# Reading a nanobody interface on a Trp family regulator

The target is a Trp family transcriptional regulator from Corynebacterium, possibly just one domain of it. The site is mostly helical, with some adjoining loop residues.

Target sequence: MTDYRAVMKLLVQQRSYRQIEQQLGCSHRTISRSNQVLRSLGIRTVDQVLALTDDELDELFVDGRSTGQGDFVPIDFDGGCQEVCV

Starting nanobody: QVQLVESGGGLVQAGGSLKVSCAASGRTFGINVVAWFRQAPGKEREFVSGIIFRRLTHYADSVKGRFTISRDNTKNTVSLQMDSLKPEDTAVYYCAARDIRDLYPDPFGNLDYWGQGTQVTVSS

Predicted starting complex, target first:
Amino acid sequence: MTDYRAVMKLLVQQRSYRQIEQQLGCSHRTISRSNQVLRSLGIRTVDQVLALTDDELDELFVDGRSTGQGDFVPIDFDGGCQEVCV
Amino acid sequence: QVQLVESGGGLVQAGGSLKVSCAASGRTFGINVVAWFRQAPGKEREFVSGIIFRRLTHYADSVKGRFTISRDNTKNTVSLQMDSLKPEDTAVYYCAARDIRDLYPDPFGNLDYWGQGTQVTVSS
Repeated sequence: MTDYRAVMKLLVQQRSYRQIEQQLGCSHRTISRSNQVLRSLGIRTVDQVLALTDDELDELFVDGRSTGQGDFVPIDFDGGCQEVCV
Repeated sequence: QVQLVESGGGLVQAGGSLKVSCAASGRTFGINVVAWFRQAPGKEREFVSGIIFRRLTHYADSVKGRFTISRDNTKNTVSLQMDSLKPEDTAVYYCAARDIRDLYPDPFGNLDYWGQGTQVTVSS
């Protein structure tokens, strides 16, 4: 059971990934995904995190695979990209 | 495919107010990142204001306190209320949008859909 709201609150309060892992028992991957979402939304404060509704959180964290494994939208690397971007 | 259409541009005297609107049509599911940009003759296009979902609002410093962005989901529109207009606000105003689930490190740095623009002219 991932409480993304709790993870995001701690991230905007600048808690380390280690502190968040220890406090919430969540994985590094969950924290990293939550941080990418925060950056993509421009969220910087706890009040902004708390303003997200449960439906909005579900939309953000549903595994729809529109951009792969939660990485930012692909940036083509010169010469090194071996996969075809779709 | 998503289409964006701006409306509400026009001519207004300095100190006046104007509201521009952006209507989205087509496959708009998940299109919850919407922003206004503007481009004056001879200048680069610049960010004005953005809204994510219904309440996450952002403003360029040059328009803070004068412009208000809002979203009306019942009409699938985003509006920019522009008050205390100045001649330097004269520009073509563009609506742009993206899918919320396409994650970018800058919330408004990569927008996939763009409207045709609406002219706003502020006379001195």

Residues are numbered sequentially along each chain, without an antibody numbering scheme. All structures and binding outcomes here are computed, and none is measured. Each design is made from the best so far, the incumbent, and compared with it. Mutations are always in the nanobody.

## CDR3 at the target's Ser40, and CDR1

Is the Y104F design predicted to outperform the starting nanobody? No, it underperforms. Tyr104 in CDR3 uses its backbone to hydrogen-bond with the target's Ser40. Phenylalanine keeps some of this bonding but loses the backbone-to-backbone link, so removing the hydroxyl may subtly reposition the loop.

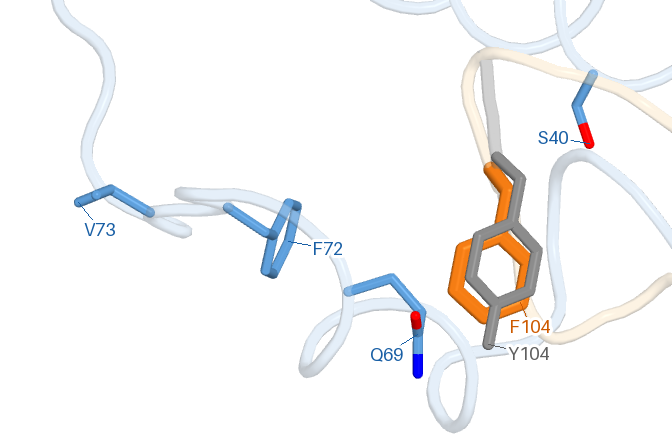
Y104F near the target's Ser40, Gln69, Phe72 and Val73, with the old side chain gray, the new one orange and target residues blue. In every panel, a dashed line is a polar contact in that particular model; the text follows the consensus of the predictions, so the two can differ.

Which way does V34T move predicted binding? Upward, and this design becomes the incumbent. Neither valine nor the similarly shaped, more polar threonine touches the target steadily from this CDR1 position, so the contacts leave the gain unexplained.

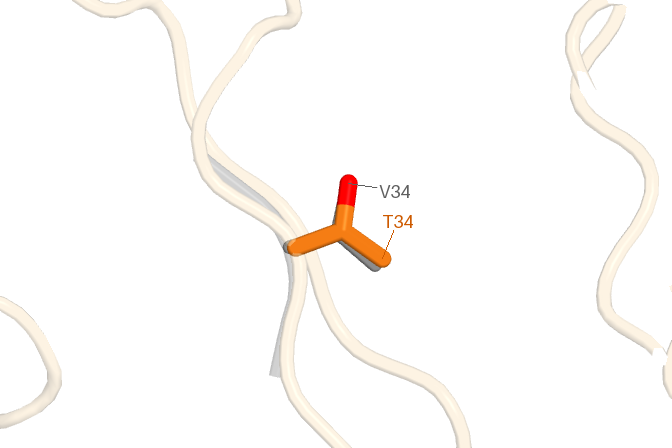
V34T, with no target residue close enough to draw.

Does R98H compromise predicted binding? Yes, it does. Arg98 in CDR3 hydrogen-bonds to the side chain and backbone of the target's Ser40, whereas the shorter histidine makes no steady contact. The pose shifts, and new CDR2 contacts with the target's Leu41, Gly42 and Glu56 apparently fail to compensate.

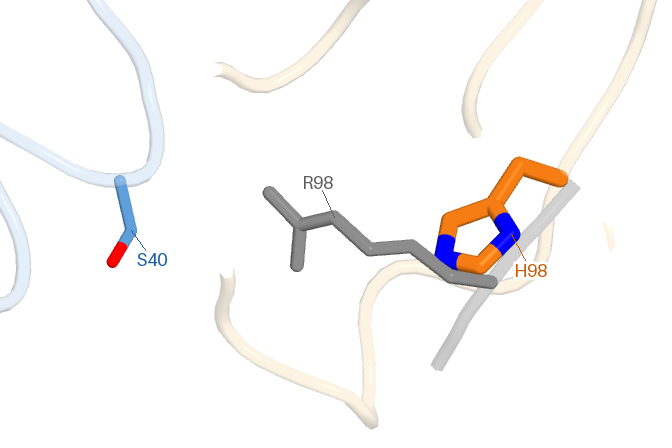
R98H beside the target's Ser40.

## CDR2 and CDR3 along the helices

Is F53L expected to bind better than the incumbent? No, it fares worse. Phe53 in CDR2 lies against the target's Leu52, Glu56 and Leu60, but leucine reaches only Glu56. The pose moves, and the binder's Arg55 loses its hydrogen bond to the target's Ala51. The broad ring probably covers hydrophobic surface that leucine cannot span.

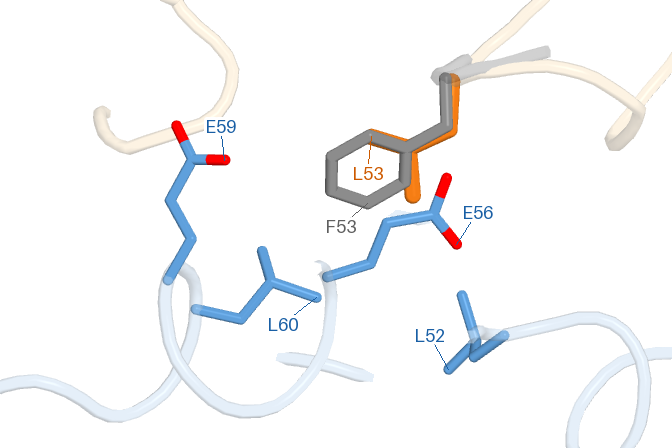
F53L among the target's Leu52, Glu56, Glu59 and Leu60.

In which direction does R98M take modelled binding? Downward. Methionine is long and flexible but lacks arginine's hydrogen-bond donors, and it makes no steady contact. The pose shifts much as with histidine, and the binder's Tyr104 also loses a bond to the target's Ser40. Together, these designs suggest that position 98 needs both reach and a donor group.

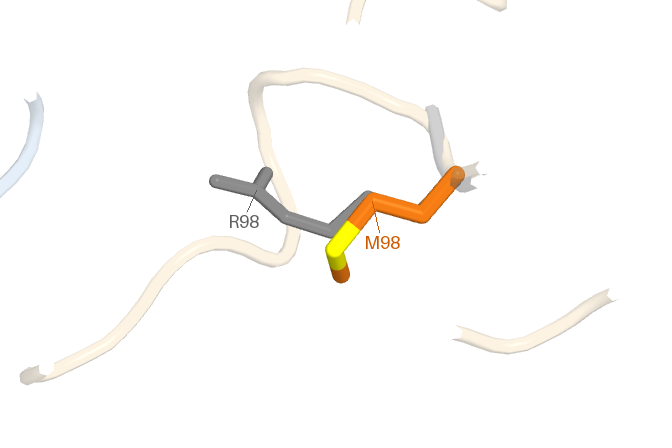
R98M, with the old binder laid onto the new pose and no target residue close enough to draw.

Does L103P weaken predicted binding? Yes. Leu103 in CDR3 nestles against the target's Gln36, Val37, Ser40 and Ser66, while proline holds none of them. In the shifted pose, the binder's Arg98 and Tyr104 lose hydrogen bonds to Ser40. Proline likely both removes a packing surface and constrains the loop.

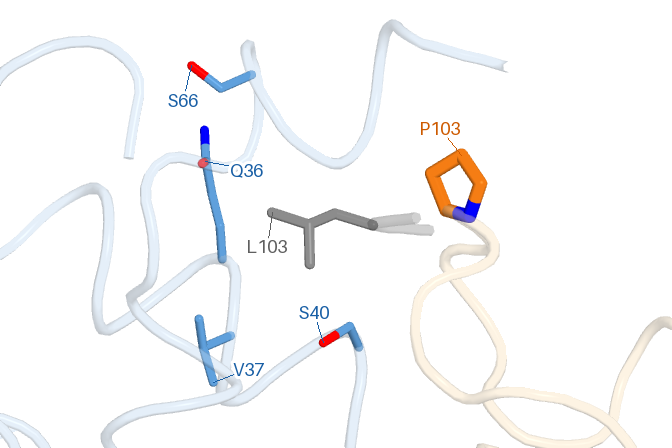
L103P near the target's Gln36, Val37, Ser40 and Ser66.

Is R55N predicted to beat the incumbent? No, it falls behind. Arg55 in CDR2 hydrogen-bonds to the backbone of the target's Ala51. Asparagine can also donate hydrogen bonds, but here it finds no steady partner, perhaps because it offers little reach or packing surface.

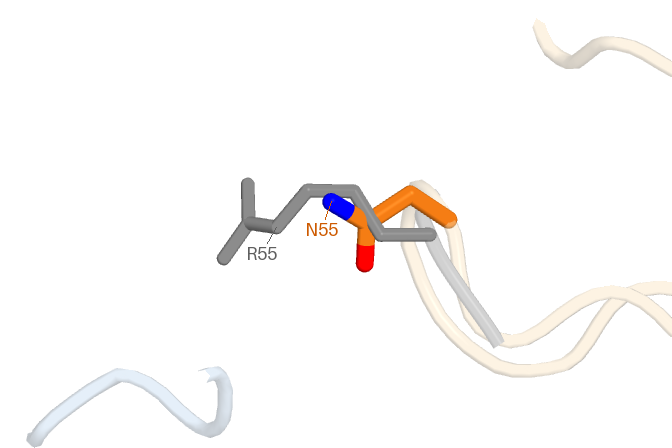
R55N, with the old binder laid onto the new pose and no target residue close enough to draw.

## CDR2 around the target's Leu41 and Ala51

Which way does predicted binding go with I52Y? Sharply downward. Ile52 in CDR2 rests on the target's Leu41, and with tyrosine the complex cannot be modelled confidently. A bulky ring may not fit, although no reliable structure is available to show a clash.

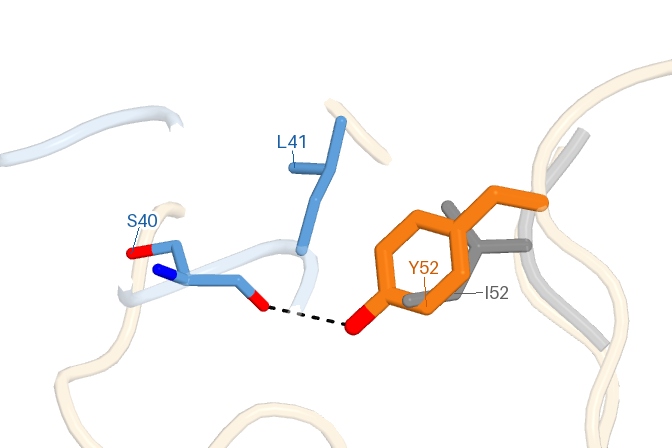
I52Y beside the target's Ser40 and Leu41.

Do R55H and H58Y together compromise modelled binding? No, they improve it, and both pass into the new incumbent. His55 trades arginine's bond to the target's Ala51 for packing against Ala51, Leu52 and Glu56, plus a hydrogen bond to Glu56. Also in CDR2, His58 only grazes the target's Leu41 and Gly42, whereas the longer Tyr58 hydrogen-bonds to the Leu41 backbone. Either mutation, or both, could account for the gain.

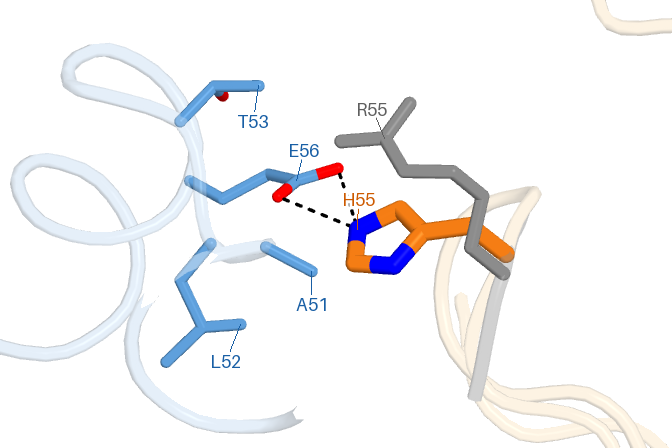
R55H near the target's Ala51, Leu52, Thr53 and Glu56.

## The hydrophobic patch and its neighbors

Is Y104P expected to outperform the incumbent? No, it does far worse. Proline has no backbone NH to donate, and the backbone-to-backbone link with the target's Ser40 disappears, though another bond to Ser40 survives. The pose shifts and the binder's Arg98 lets go of Ser40. As with phenylalanine, disturbed loop geometry is a plausible cause.

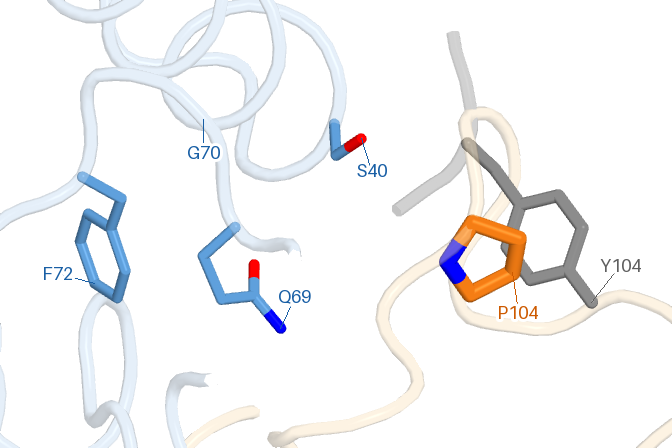
Y104P near the target's Ser40, Gln69, Gly70 and Phe72.

How does L56I change predicted binding? There is no clear change, so the incumbent stays. Leu56 in CDR2 sits against the target's Ile43 and Gln48, while isoleucine only brushes Leu41, Ile43 and Leu52 in a shifted pose. The position seems to tolerate a different hydrophobic shape.

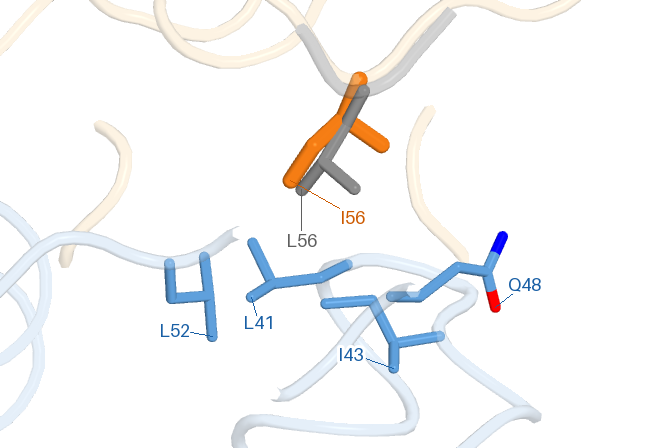
L56I among the target's Leu41, Ile43, Gln48 and Leu52.

Does I100V hurt predicted binding? No, it is an improvement and gives a new incumbent. Ile100 in CDR3 touches the target's Leu41, Glu59 and Leu60, while valine keeps only Leu60. The binder's His55 also loses contacts with the target's Ala51, Leu52 and Glu56. A smaller side chain might ease crowding, but the contacts do not explain the gain.

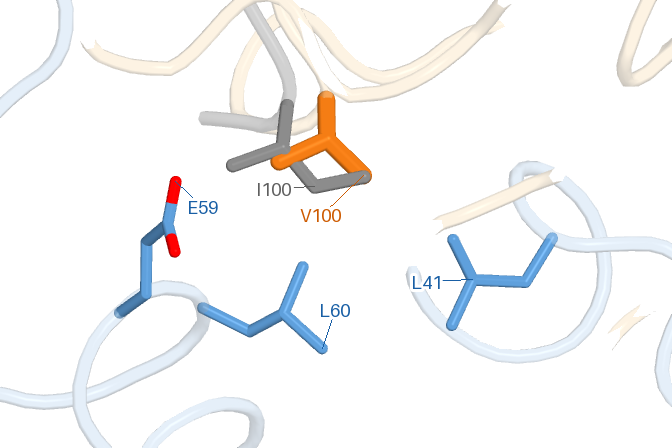
I100V near the target's Leu41, Glu59 and Leu60.

Is the design with L56I and D102P predicted to surpass the incumbent? No, it falls far short. Ile56 meets the target's Ile43 and Leu52, where leucine meets Leu41, Ile43 and Gln48. In CDR3, Asp102 skims the target's Ser40 and Val73, while Pro102 presses on Val73, and the binder's Tyr104 loses its backbone-to-backbone link with Ser40. Since L56I is about neutral in the previous incumbent, proline is the likelier cause, though it is not tested alone.

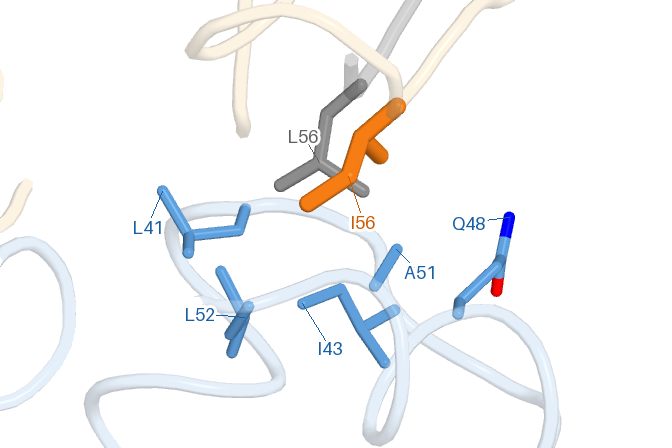
L56I among the target's Leu41, Ile43, Gln48, Ala51 and Leu52.

## The target's Ser40 to Gly42 stretch

In which direction does Y58I move expected binding? Downward. In the incumbent, Tyr58 hydrogen-bonds to the backbone of the target's Leu41 and Gly42 and lies against Gly42. Isoleucine, shorter and nonpolar, makes no steady contact. The binder's His55 regains its lost contacts, yet the design still trails, which suggests that tyrosine's reach and hydroxyl matter.

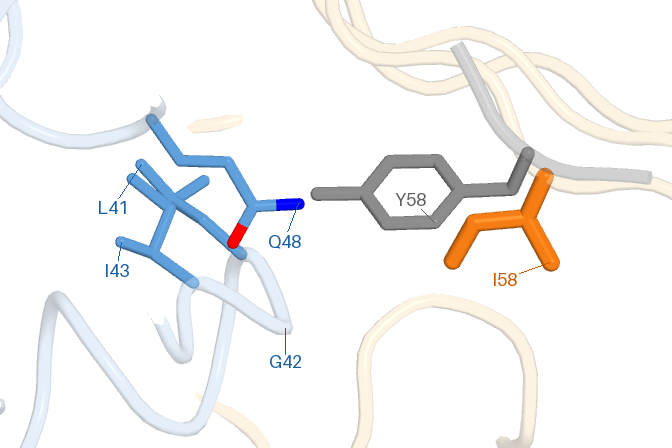
Y58I near the target's Leu41, Gly42, Ile43 and Gln48.

Do R98V and V100I together compromise predicted binding? Yes, severely, and no reliable placement of the nanobody emerges. The mutations remove the arginine that bonds to the target's Ser40 and enlarge the valine that touches its Leu60. Earlier incumbents accommodate Ile100, so losing Arg98 is the stronger suspect, but this design cannot separate the effects.

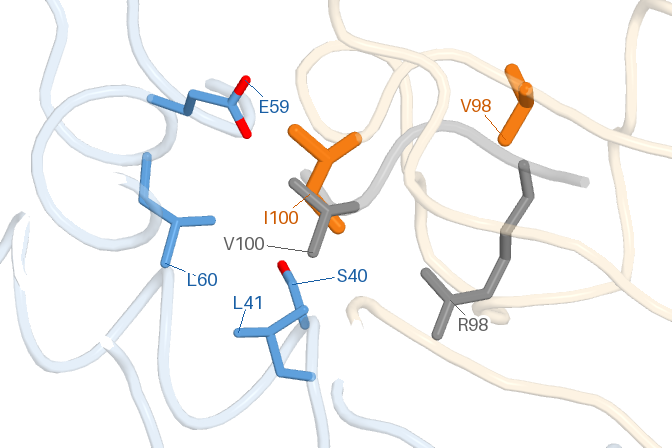
R98V and V100I near the target's Ser40, Leu41, Glu59 and Leu60.

Is I52V predicted to outperform the incumbent? No, they perform about alike, and isoleucine stays. Valine preserves the contact with the target's Leu41. Set beside the tyrosine result, this suggests a position suited to compact, branched hydrophobic side chains.

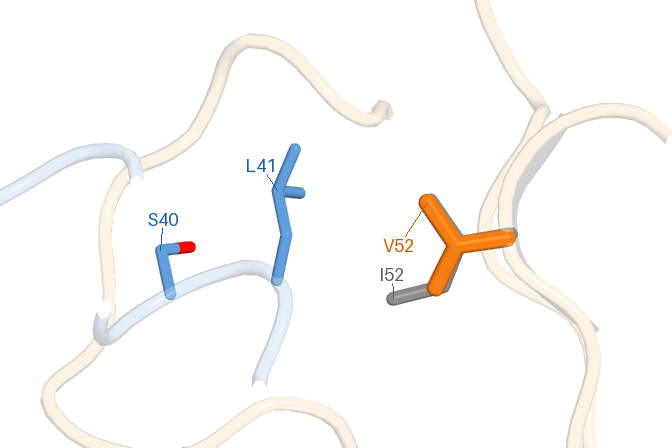
I52V beside the target's Ser40 and Leu41.

## What the target asks of a binder

The best design carries V34T, R55H, H58Y and I100V. Its interface is modelled confidently, and its predicted binding is far better than the starting nanobody's.

Final sequence: QVQLVESGGGLVQAGGSLKVSCAASGRTFGINVTAWFRQAPGKEREFVSGIIFRHLTYYADSVKGRFTISRDNTKNTVSLQMDSLKPEDTAVYYCAARDVRDLYPDPFGNLDYWGQGTQVTVSS

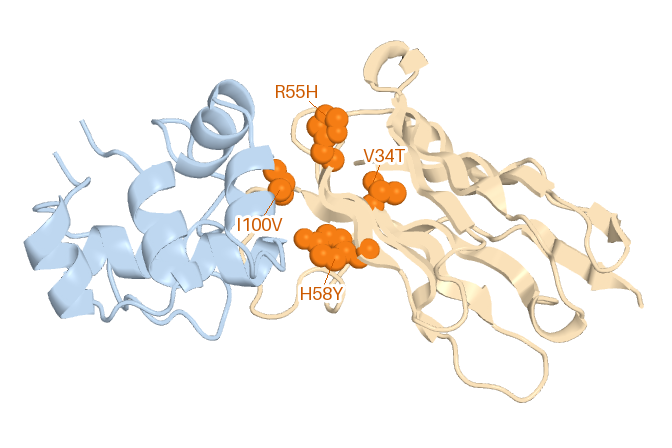
The final complex, with the target pale blue, the binder pale orange and side chains that differ from the start as orange spheres.

The predictions favor hydrogen bonds to the target's Ser40, Leu41 and Gly42, supplied by the binder's long Arg98, the backbone of Tyr104 and the aromatic, polar Tyr58. Around these they favor fitted hydrophobic packing: isoleucine or valine at 52 against the target's Leu41, phenylalanine at 53 across its Leu52 and Leu60, leucine or isoleucine at 56 near its Ile43, valine at 100 on its Leu60, and leucine at 103 against its Val37. Thr34 is favored for reasons the contacts do not reveal, and His55 is supported only in combination with Tyr58.

The predictions argue against replacing Arg98, putting a bulky ring at 52, shrinking Phe53 or Tyr58, placing asparagine at 55, or removing the hydroxyl of Tyr104. They also disfavor proline at 103 and 104, and possibly at 102, where CDR3 appears to need a particular shape to hold the target's Ser40.